# Sequence changes in a minibinder against a CYTH domain-containing protein

The target was a CYTH domain-containing protein from Candidatus Buchananbacteria.

Target sequence: MNIEIEVKARCSDLVKLKKSLKKIGARRIGKIHQVDTYFLLSPKHRYRWAPRLRIREHWPKGKSFLEYHEPINKFKAREFEVAVNDPKTVKLILKKLGYLREAIIDKVREKYTYQGLHIDVDQVKGLGKFIEVECMKNRKDSLKRIYNFYIKLGISPKDLIPEKRYLDMTWEK

Starting binder: RRRRRRRREEIEELQMKIAILARIAEAVMEDLRESRESGPDDADADADVEDLLEILKDLIKEIAELMKEKARVKKEMQ

Predicted starting complex, target first:
């Protein structure tokens, strides 16, 4: 179980964003293709900020995970994860148990680090372009570190969307 | 003069910082309102509310300090 603290923002220009990240000294880790398939126990559990079960896959290859994401508030969540060898079979098991497939979030993610922060630059199929800044440690100053980073990056305040997960954005269609 | 331009840029930077903090504070306040309306029945929920209140207090204090600094810089332009 891990505690995640993060803030998401919209991004209109990935090239400019990546140049800004380089200038302030963020280090590029790499680029991944990540596909998240979300499941619900029943339609009654489809509400904002409800916990979610997902199968996370990496393409063309990489580890897959079964993950349980438990929001605490707009910034903080508990995350439980376990690696799985055969995500296709796990999806079938969930279906046989009665779980409903809620959505698929298909994204290309470019990962950076900066002074203990994880920065994800995302292109999300059907939703657009985003940045997520995360502090993996549950510290009193974690949220302050994140918003100070956004200040340093020069992000527009209106682009900050701490209240929305990608999953929530699929509901607005 | 360059002194006036530098002070205008300083004011704009302070305004941007205040606006970002205000955006975060707004989201914290929404969490607090939603927590009251949901009414969870356990001690873990109460601890999370206390954390949010402490965060909000710190944000309000930081915003006030930046507003005082902005006002000081504006007076120096006169």
């Amino acid at each position: 179980m891990n505690i995640e603290i993060e803030v998401k923002a919209r991004c209109s220009d990935l090239v400019k964003l990546k140049k800004s990240l380089k200038k302030i000294g963020a280090r590029r880790i790499g680029k991944i293709h990540q596909v998240d398939t979300y499941f619900l126990l029943s339609p009654k559990h489809r509400y904002r900020w409800a916990p979610r079960l997902r199968i996370r896959e990496h393409w063309p290859k990489g580890k897959s995970f079964l993950e349980y994401h438990e929001p605490i508030n707009k910034f903080k969540a508990r995350e439980f994860e376990v690696a799985v060898n055969d995500p296709k079979t796990v999806k079938l098991i969930l279906k046989k148990l009665g779980y409903l497939r809620e959505a698929i979030i298909d994204k290309v993610r470019e990962k950076y680090t900066y002074q203990g922060l994880h920065i994800d630059v995302d292109q999300v199929k059907g939703l657009g372009k985003f940045i997520e800044v995360e502090c993996m440690k549950n510290r009193k100053d974690s949220l302050k570190r994140i918003y100070n980073f956004y200040i340093k990056l020069g992000i527009s305040p209106k682009d900050l969307i701490p209240e929305k997960r990608y999953l929530d954005m699929t509901w607005e269609k | 003069r360059r002194r006036r331009r530098r002070r205008r840029e300083e004011i704009e930077e302070l305004q941007m910082k205040i606006a970002i903090l205000a955006r975060i504070a707004e989201a914290v306040m929404e969490d607090l309102r939603e927590s009251r309306e949901s009414g969870p029945d356990d001690a873990d929920a109460d601890a999370d509310v206390e954390d949010l209140l402490e965060i909000l207090k710190d944000l309000i204090k930081e915003i006030a300090e930046l507003m005082k600094e902005k006002a000081r810089v504006k007076k120096e332009m006169q």

All structures and shifts in binding were computed, and none was checked by measurement.

Design 1. Relative to the starting binder, I20L+D48Q made the predicted interaction far weaker. Binder Leu20 kept isoleucine's contacts with target Ile151, Pro157 and Leu160 and added Tyr147 and Tyr150. Binder Gln48 only grazed target Ile72, against which aspartate had packed. Either the altered shape at 20 or the looser fit at 48 could have been responsible.

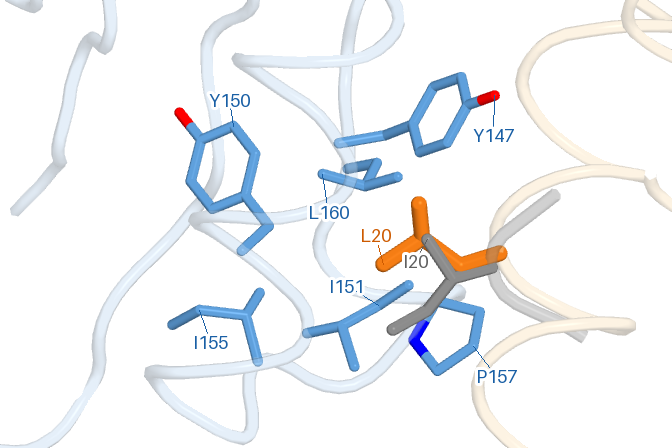
I20L is shown with target Tyr147, Ile151, Pro157 and Leu160, with the old side chain gray, the new one orange and target residues blue. Dashes in these pictures mark polar contacts in a single prediction; the text follows the consensus of the predictions, so the two can differ.

Design 2. With A19V+R23Y+I55A, the complex was predicted to form far less readily. The binder could not be placed reliably. Its Arg23 had hydrogen-bonded to the backbone of target Leu160 and paired with Glu163, a salt bridge tyrosine cannot make. Binder Ala19 and Ile55 had rested on target Pro157 and Leu143, respectively, so any of the changes could have mattered.

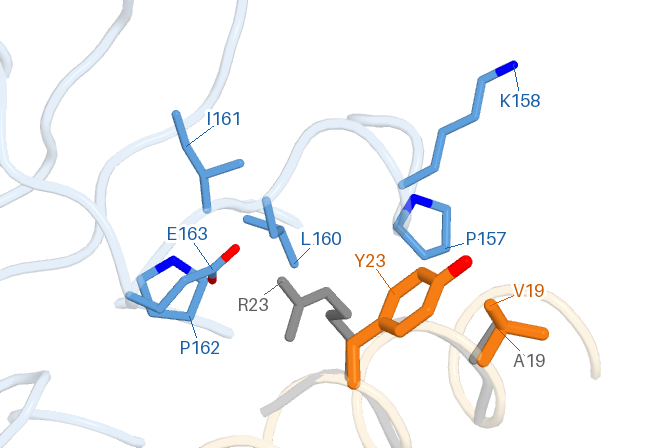
A19V+R23Y is overlaid on the earlier pose beside target Pro157, Leu160 and Glu163.

Design 3. The model indicated that M67K strengthened the interface, and this design became the running best. Neither methionine nor lysine at this site on the binder's second helix touched the target consistently, so the contacts did not explain the gain.

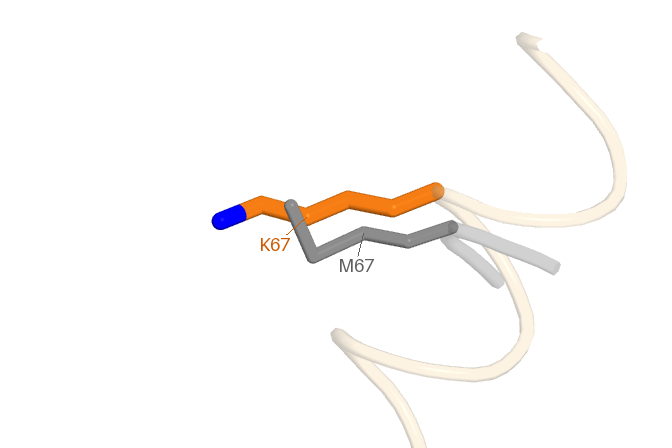
M67K is shown with no target residue near enough to draw.

Design 4. With K17M+E34R, the binder was expected to bind far less avidly. No dependable bound arrangement emerged. Binder Lys17 had lain against target Ile151, and binder Glu34 had formed a salt bridge with target Lys74. Reversing that acidic charge was a plausible cause, though its effect was not isolated.

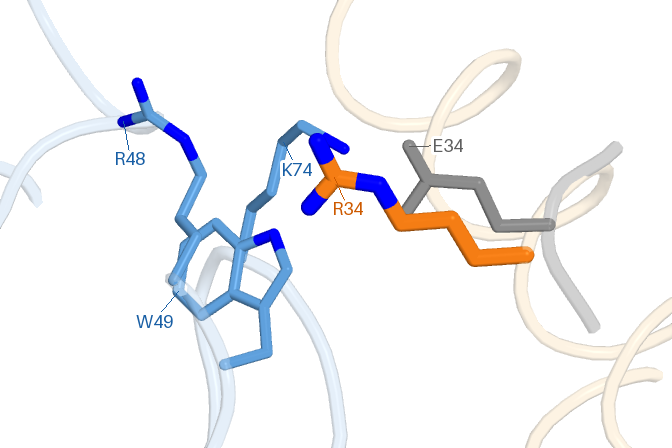
E34R is overlaid on the earlier pose near target Arg48, Trp49 and Lys74.

Design 5. I20M+R23K gave a large loss of predicted affinity. Binder Met20 retained isoleucine's hydrophobic partners and also reached target Tyr150. Binder Lys23 still touched target Leu160 but lost the backbone hydrogen bond and the bridge to Glu163. Positive charge alone apparently did not reproduce the contacts of arginine's broad guanidinium group, although methionine may have shared the cost.

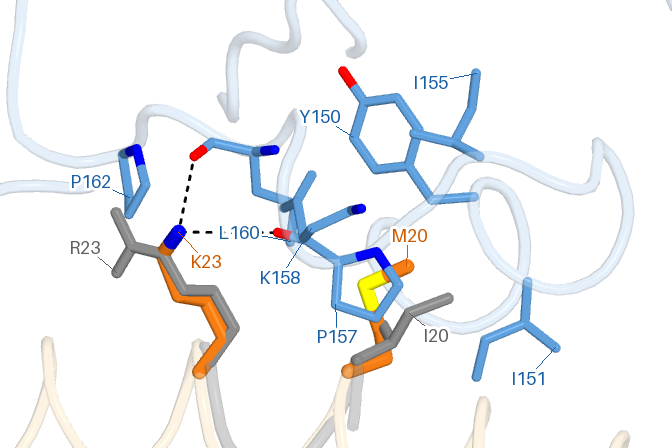
I20M+R23K is shown with target Tyr150, Ile151, Pro157 and Leu160.

Design 6. Relative to the running best, E30Q+E34R made the modelled interaction much weaker. Both binder glutamates had formed salt bridges with target Lys74. Neutral Gln30 kept only the packing, while Arg34 lay against target Trp49 and brought a positive charge close to Lys74. New contacts elsewhere did not compensate, which suggested that this lysine favored acidic neighbors.

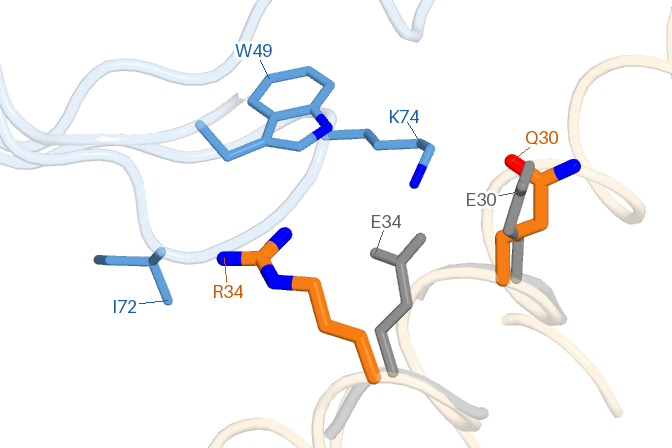
E30Q+E34R is shown with target Trp49, Ile72 and Lys74.

Design 7. After D48N+E54R, the complex was predicted to form more readily, and both changes joined M67K in the running best. Binder Asn48 stayed against target Ile72 and hydrogen-bonded to Asn73, while the salt bridge with target Lys76 passed from binder Asp48 to Asp51. Binder Arg54 traded glutamate's salt bridge with target Lys140 for packing and a hydrogen bond to its backbone. Either change in the second helix could have supplied the gain.

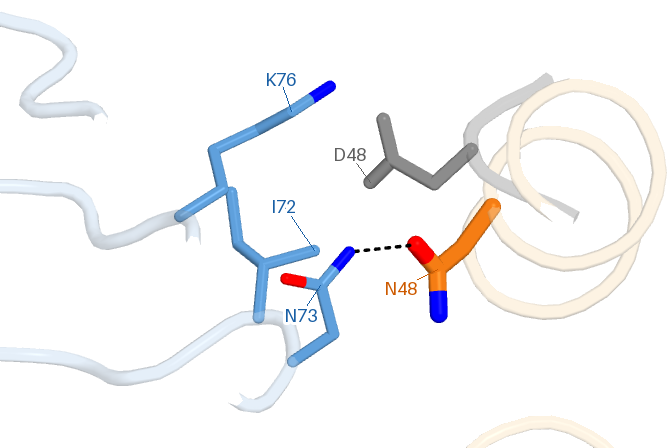
D48N is shown with target Ile72, Asn73 and Lys76.

Design 8. In the model, M16G+A19G+D31W greatly weakened the interface. Binder Asp31 had engaged both the charge and the backbone of target Lys74, whereas tryptophan merely leaned on it. The binder shifted, and its Ile24 and Ala27 lost contact with target Phe75. The glycines made only faint contact and may also have loosened the first helix.

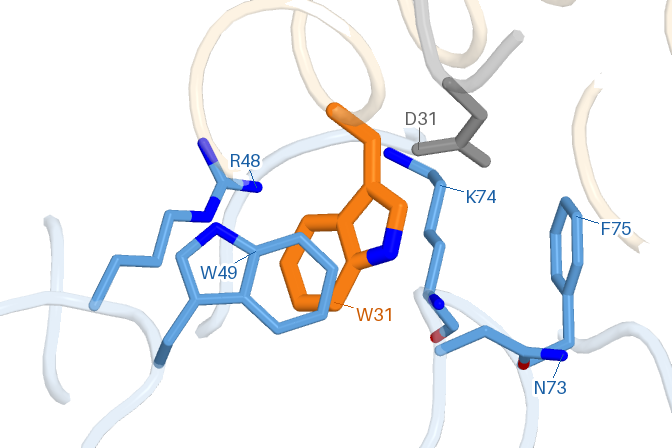
D31W is shown with target Trp49, Asn73, Lys74 and Phe75.

Design 9. With M16L+K17R, the binder was expected to bind about as before, and neither change was kept. Binder Leu16 settled against target Gly154 and Pro157, which methionine had only brushed. Binder Arg17 met target Ile151 as lysine had, consistent with one long basic side chain standing in for another.

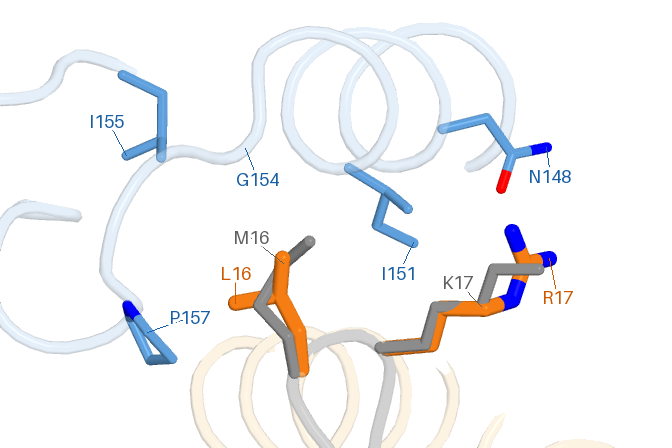
M16L+K17R is shown with target Ile151, Gly154 and Pro157.

Design 10. D31E+L52I+R54L brought a steep fall in predicted affinity. The binder's placement became uncertain. Its Glu31 preserved the charge but may have been too long for aspartate's fit at target Asn73 and Lys74, while its Leu54 side chain could not hydrogen-bond to target Lys140. Binder Leu52 had scarcely reached target Asn73. The separate effects remained unresolved.

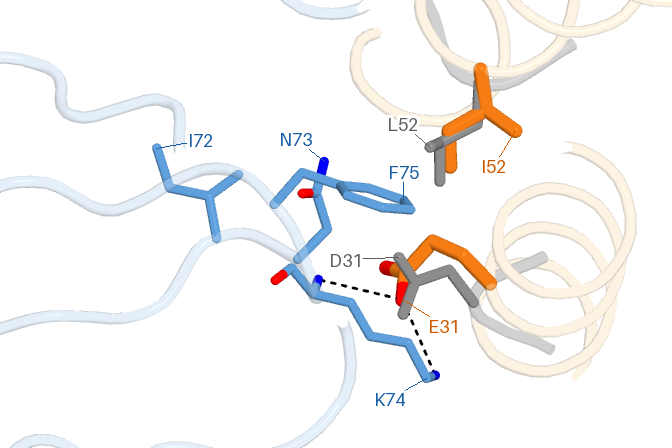
D31E+L52I is shown with target Ile72, Asn73, Lys74 and Phe75.

Design 11. Compared with the running best, R23K+D31Y made the computed interaction far weaker. The model found no convincing complex. Binder Arg23 and Asp31 had each combined a salt bridge with a hydrogen bond to the target backbone, so replacing both probably removed the first helix's main polar anchors.

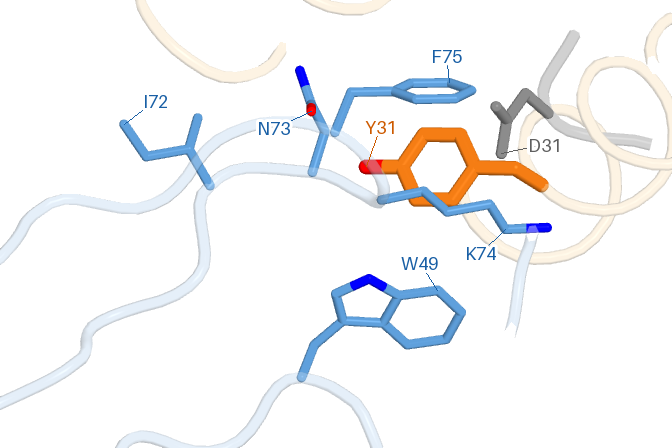
D31Y is shown with target Trp49, Asn73, Lys74 and Phe75.

Design 12. With I24L, the complex was predicted to form much less readily. Binder Ile24 had touched both Phe75 and Tyr147 of the target, but leucine reached only Tyr147. Because the two side chains are isomers, the result suggested that the position of the branch mattered for spanning these aromatic rings.

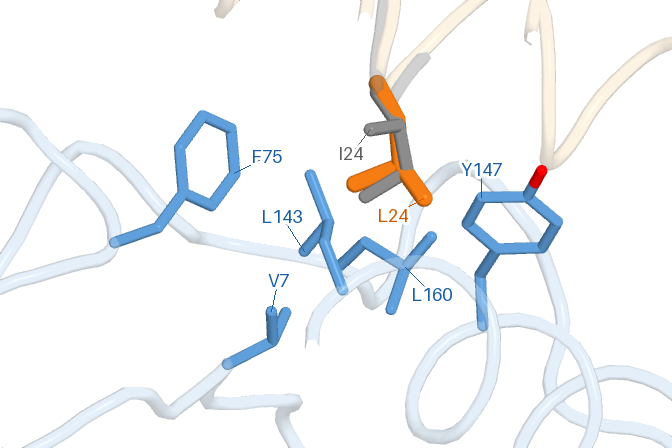
I24L is shown with target Phe75, Leu143 and Tyr147.

Design 13. According to the model, M16L left the interface about as strong, and the running best stood. Binder Leu16 again sat more closely than methionine against target Gly154 and Pro157, and binder Ile20 picked up target Ile155. The added packing brought no evident benefit.

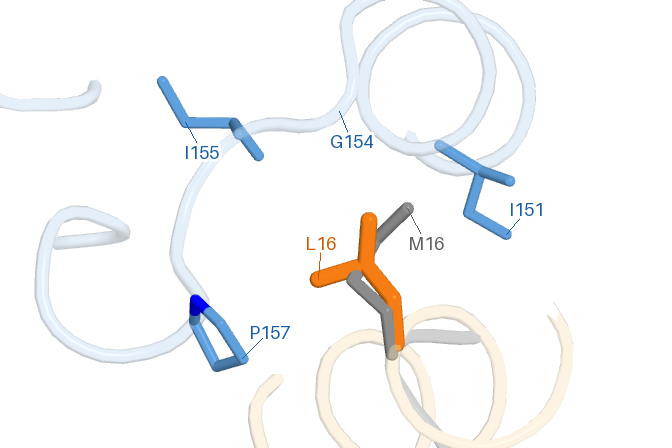
M16L is shown with target Ile151, Gly154, Ile155 and Pro157.

Design 14. With M16L+A19G+A27V, the binder was expected to bind more avidly, and all three changes were carried forward. Binder Val27 kept alanine's contacts with target Phe75 and Pro162 and extended to Lys74. Binder Leu16 packed as in design 13, while Gly19 nearly lost touch with target Pro157. Valine may have filled spare room, but although M16L alone had been neutral, neither of the other changes was tested separately.

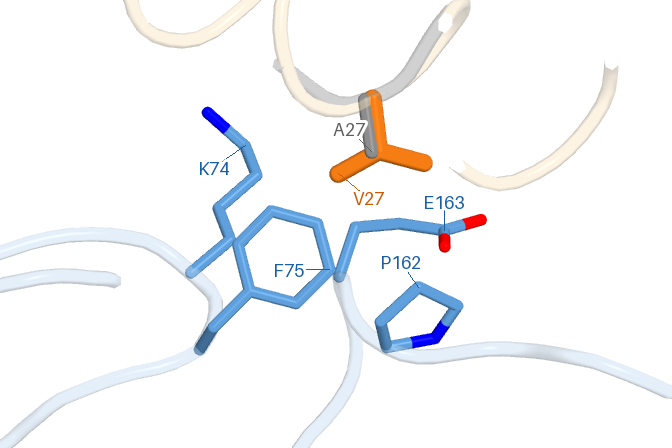
A27V is shown with target Lys74, Phe75 and Pro162.

Design 15. I20L produced a loss of predicted affinity. Binder Leu20 met target Ile151, Pro157 and Leu160 just as isoleucine had, and binder Ile24 gained target Leu160, so the contacts left the loss unexplained. A preference for isoleucine's shape would also fit designs 1 and 5.

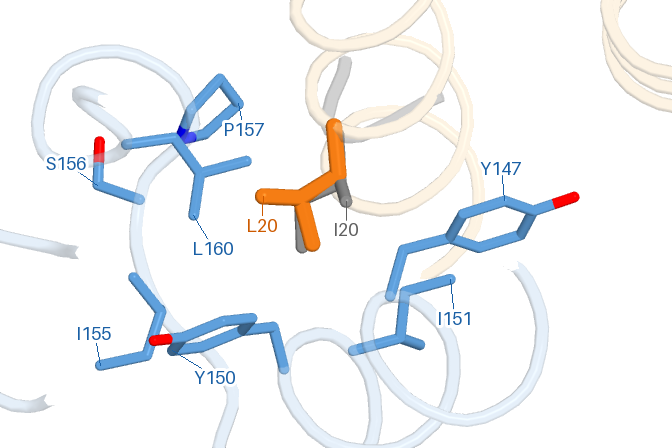
I20L is shown with target Tyr150, Ile151, Pro157 and Leu160.

Design 16. Relative to the running best, L21V made the predicted interaction neither clearly stronger nor weaker, and it was not kept. Binder Val21 still reached target Tyr147, suggesting that a smaller aliphatic group sufficed. Elsewhere, binder Arg54 lost its hydrogen bond to target Lys140, while binder Asn48 gained one to the backbone of target Ile72.

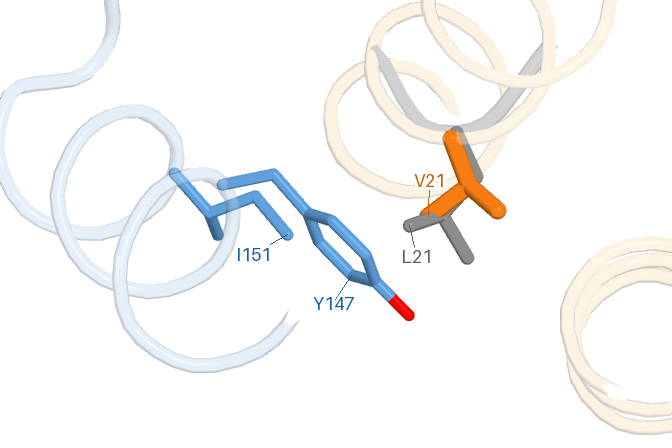
L21V is shown with target Tyr147 and Ile151.

The best overall was design 14, which carried M16L+A19G+A27V+D48N+E54R+M67K. It was predicted to bind far better than the starting binder, with a confidently modelled interface.

Final binder: RRRRRRRREEIEELQLKIGILARIAEVVMEDLRESRESGPDDADADANVEDLLRILKDLIKEIAELKKEKARVKKEMQ

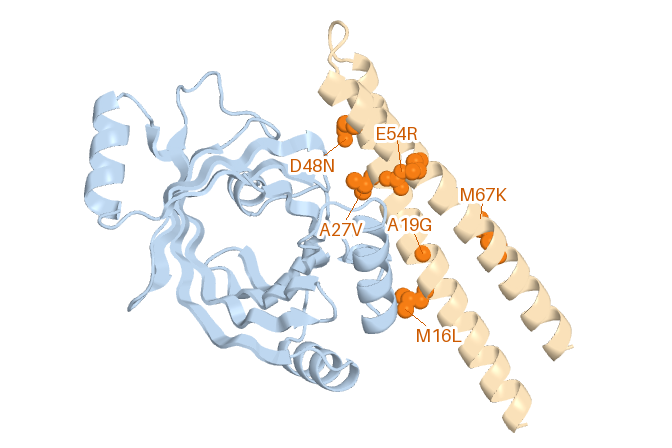
The final complex is shown with the target pale blue, the binder pale orange and side chains that differ from the start as orange spheres.

The predictions favored a first helix with β-branched hydrophobic side chains at its center: Ile20 against target Ile151, Pro157 and Leu160, Ile24 across target Phe75 and Tyr147, and Val27 against target Phe75 and Pro162. They also favored binder Arg23 for target Glu163 and the Leu160 backbone, and acidic binder Asp31 and Glu34 for target Lys74. On the second helix, Asn48 and Arg54 were favored as a pair, hydrogen-bonding to target Asn73 and Lys140, while binder Lys67 helped without a lasting contact. Binder positions 16 and 21 tolerated the hydrophobic alternatives tried. The predictions argued most directly against leucine at binder position 20 or 24 and, from combined changes only, against replacing Arg23 or Asp31 or placing a positive charge beside target Lys74.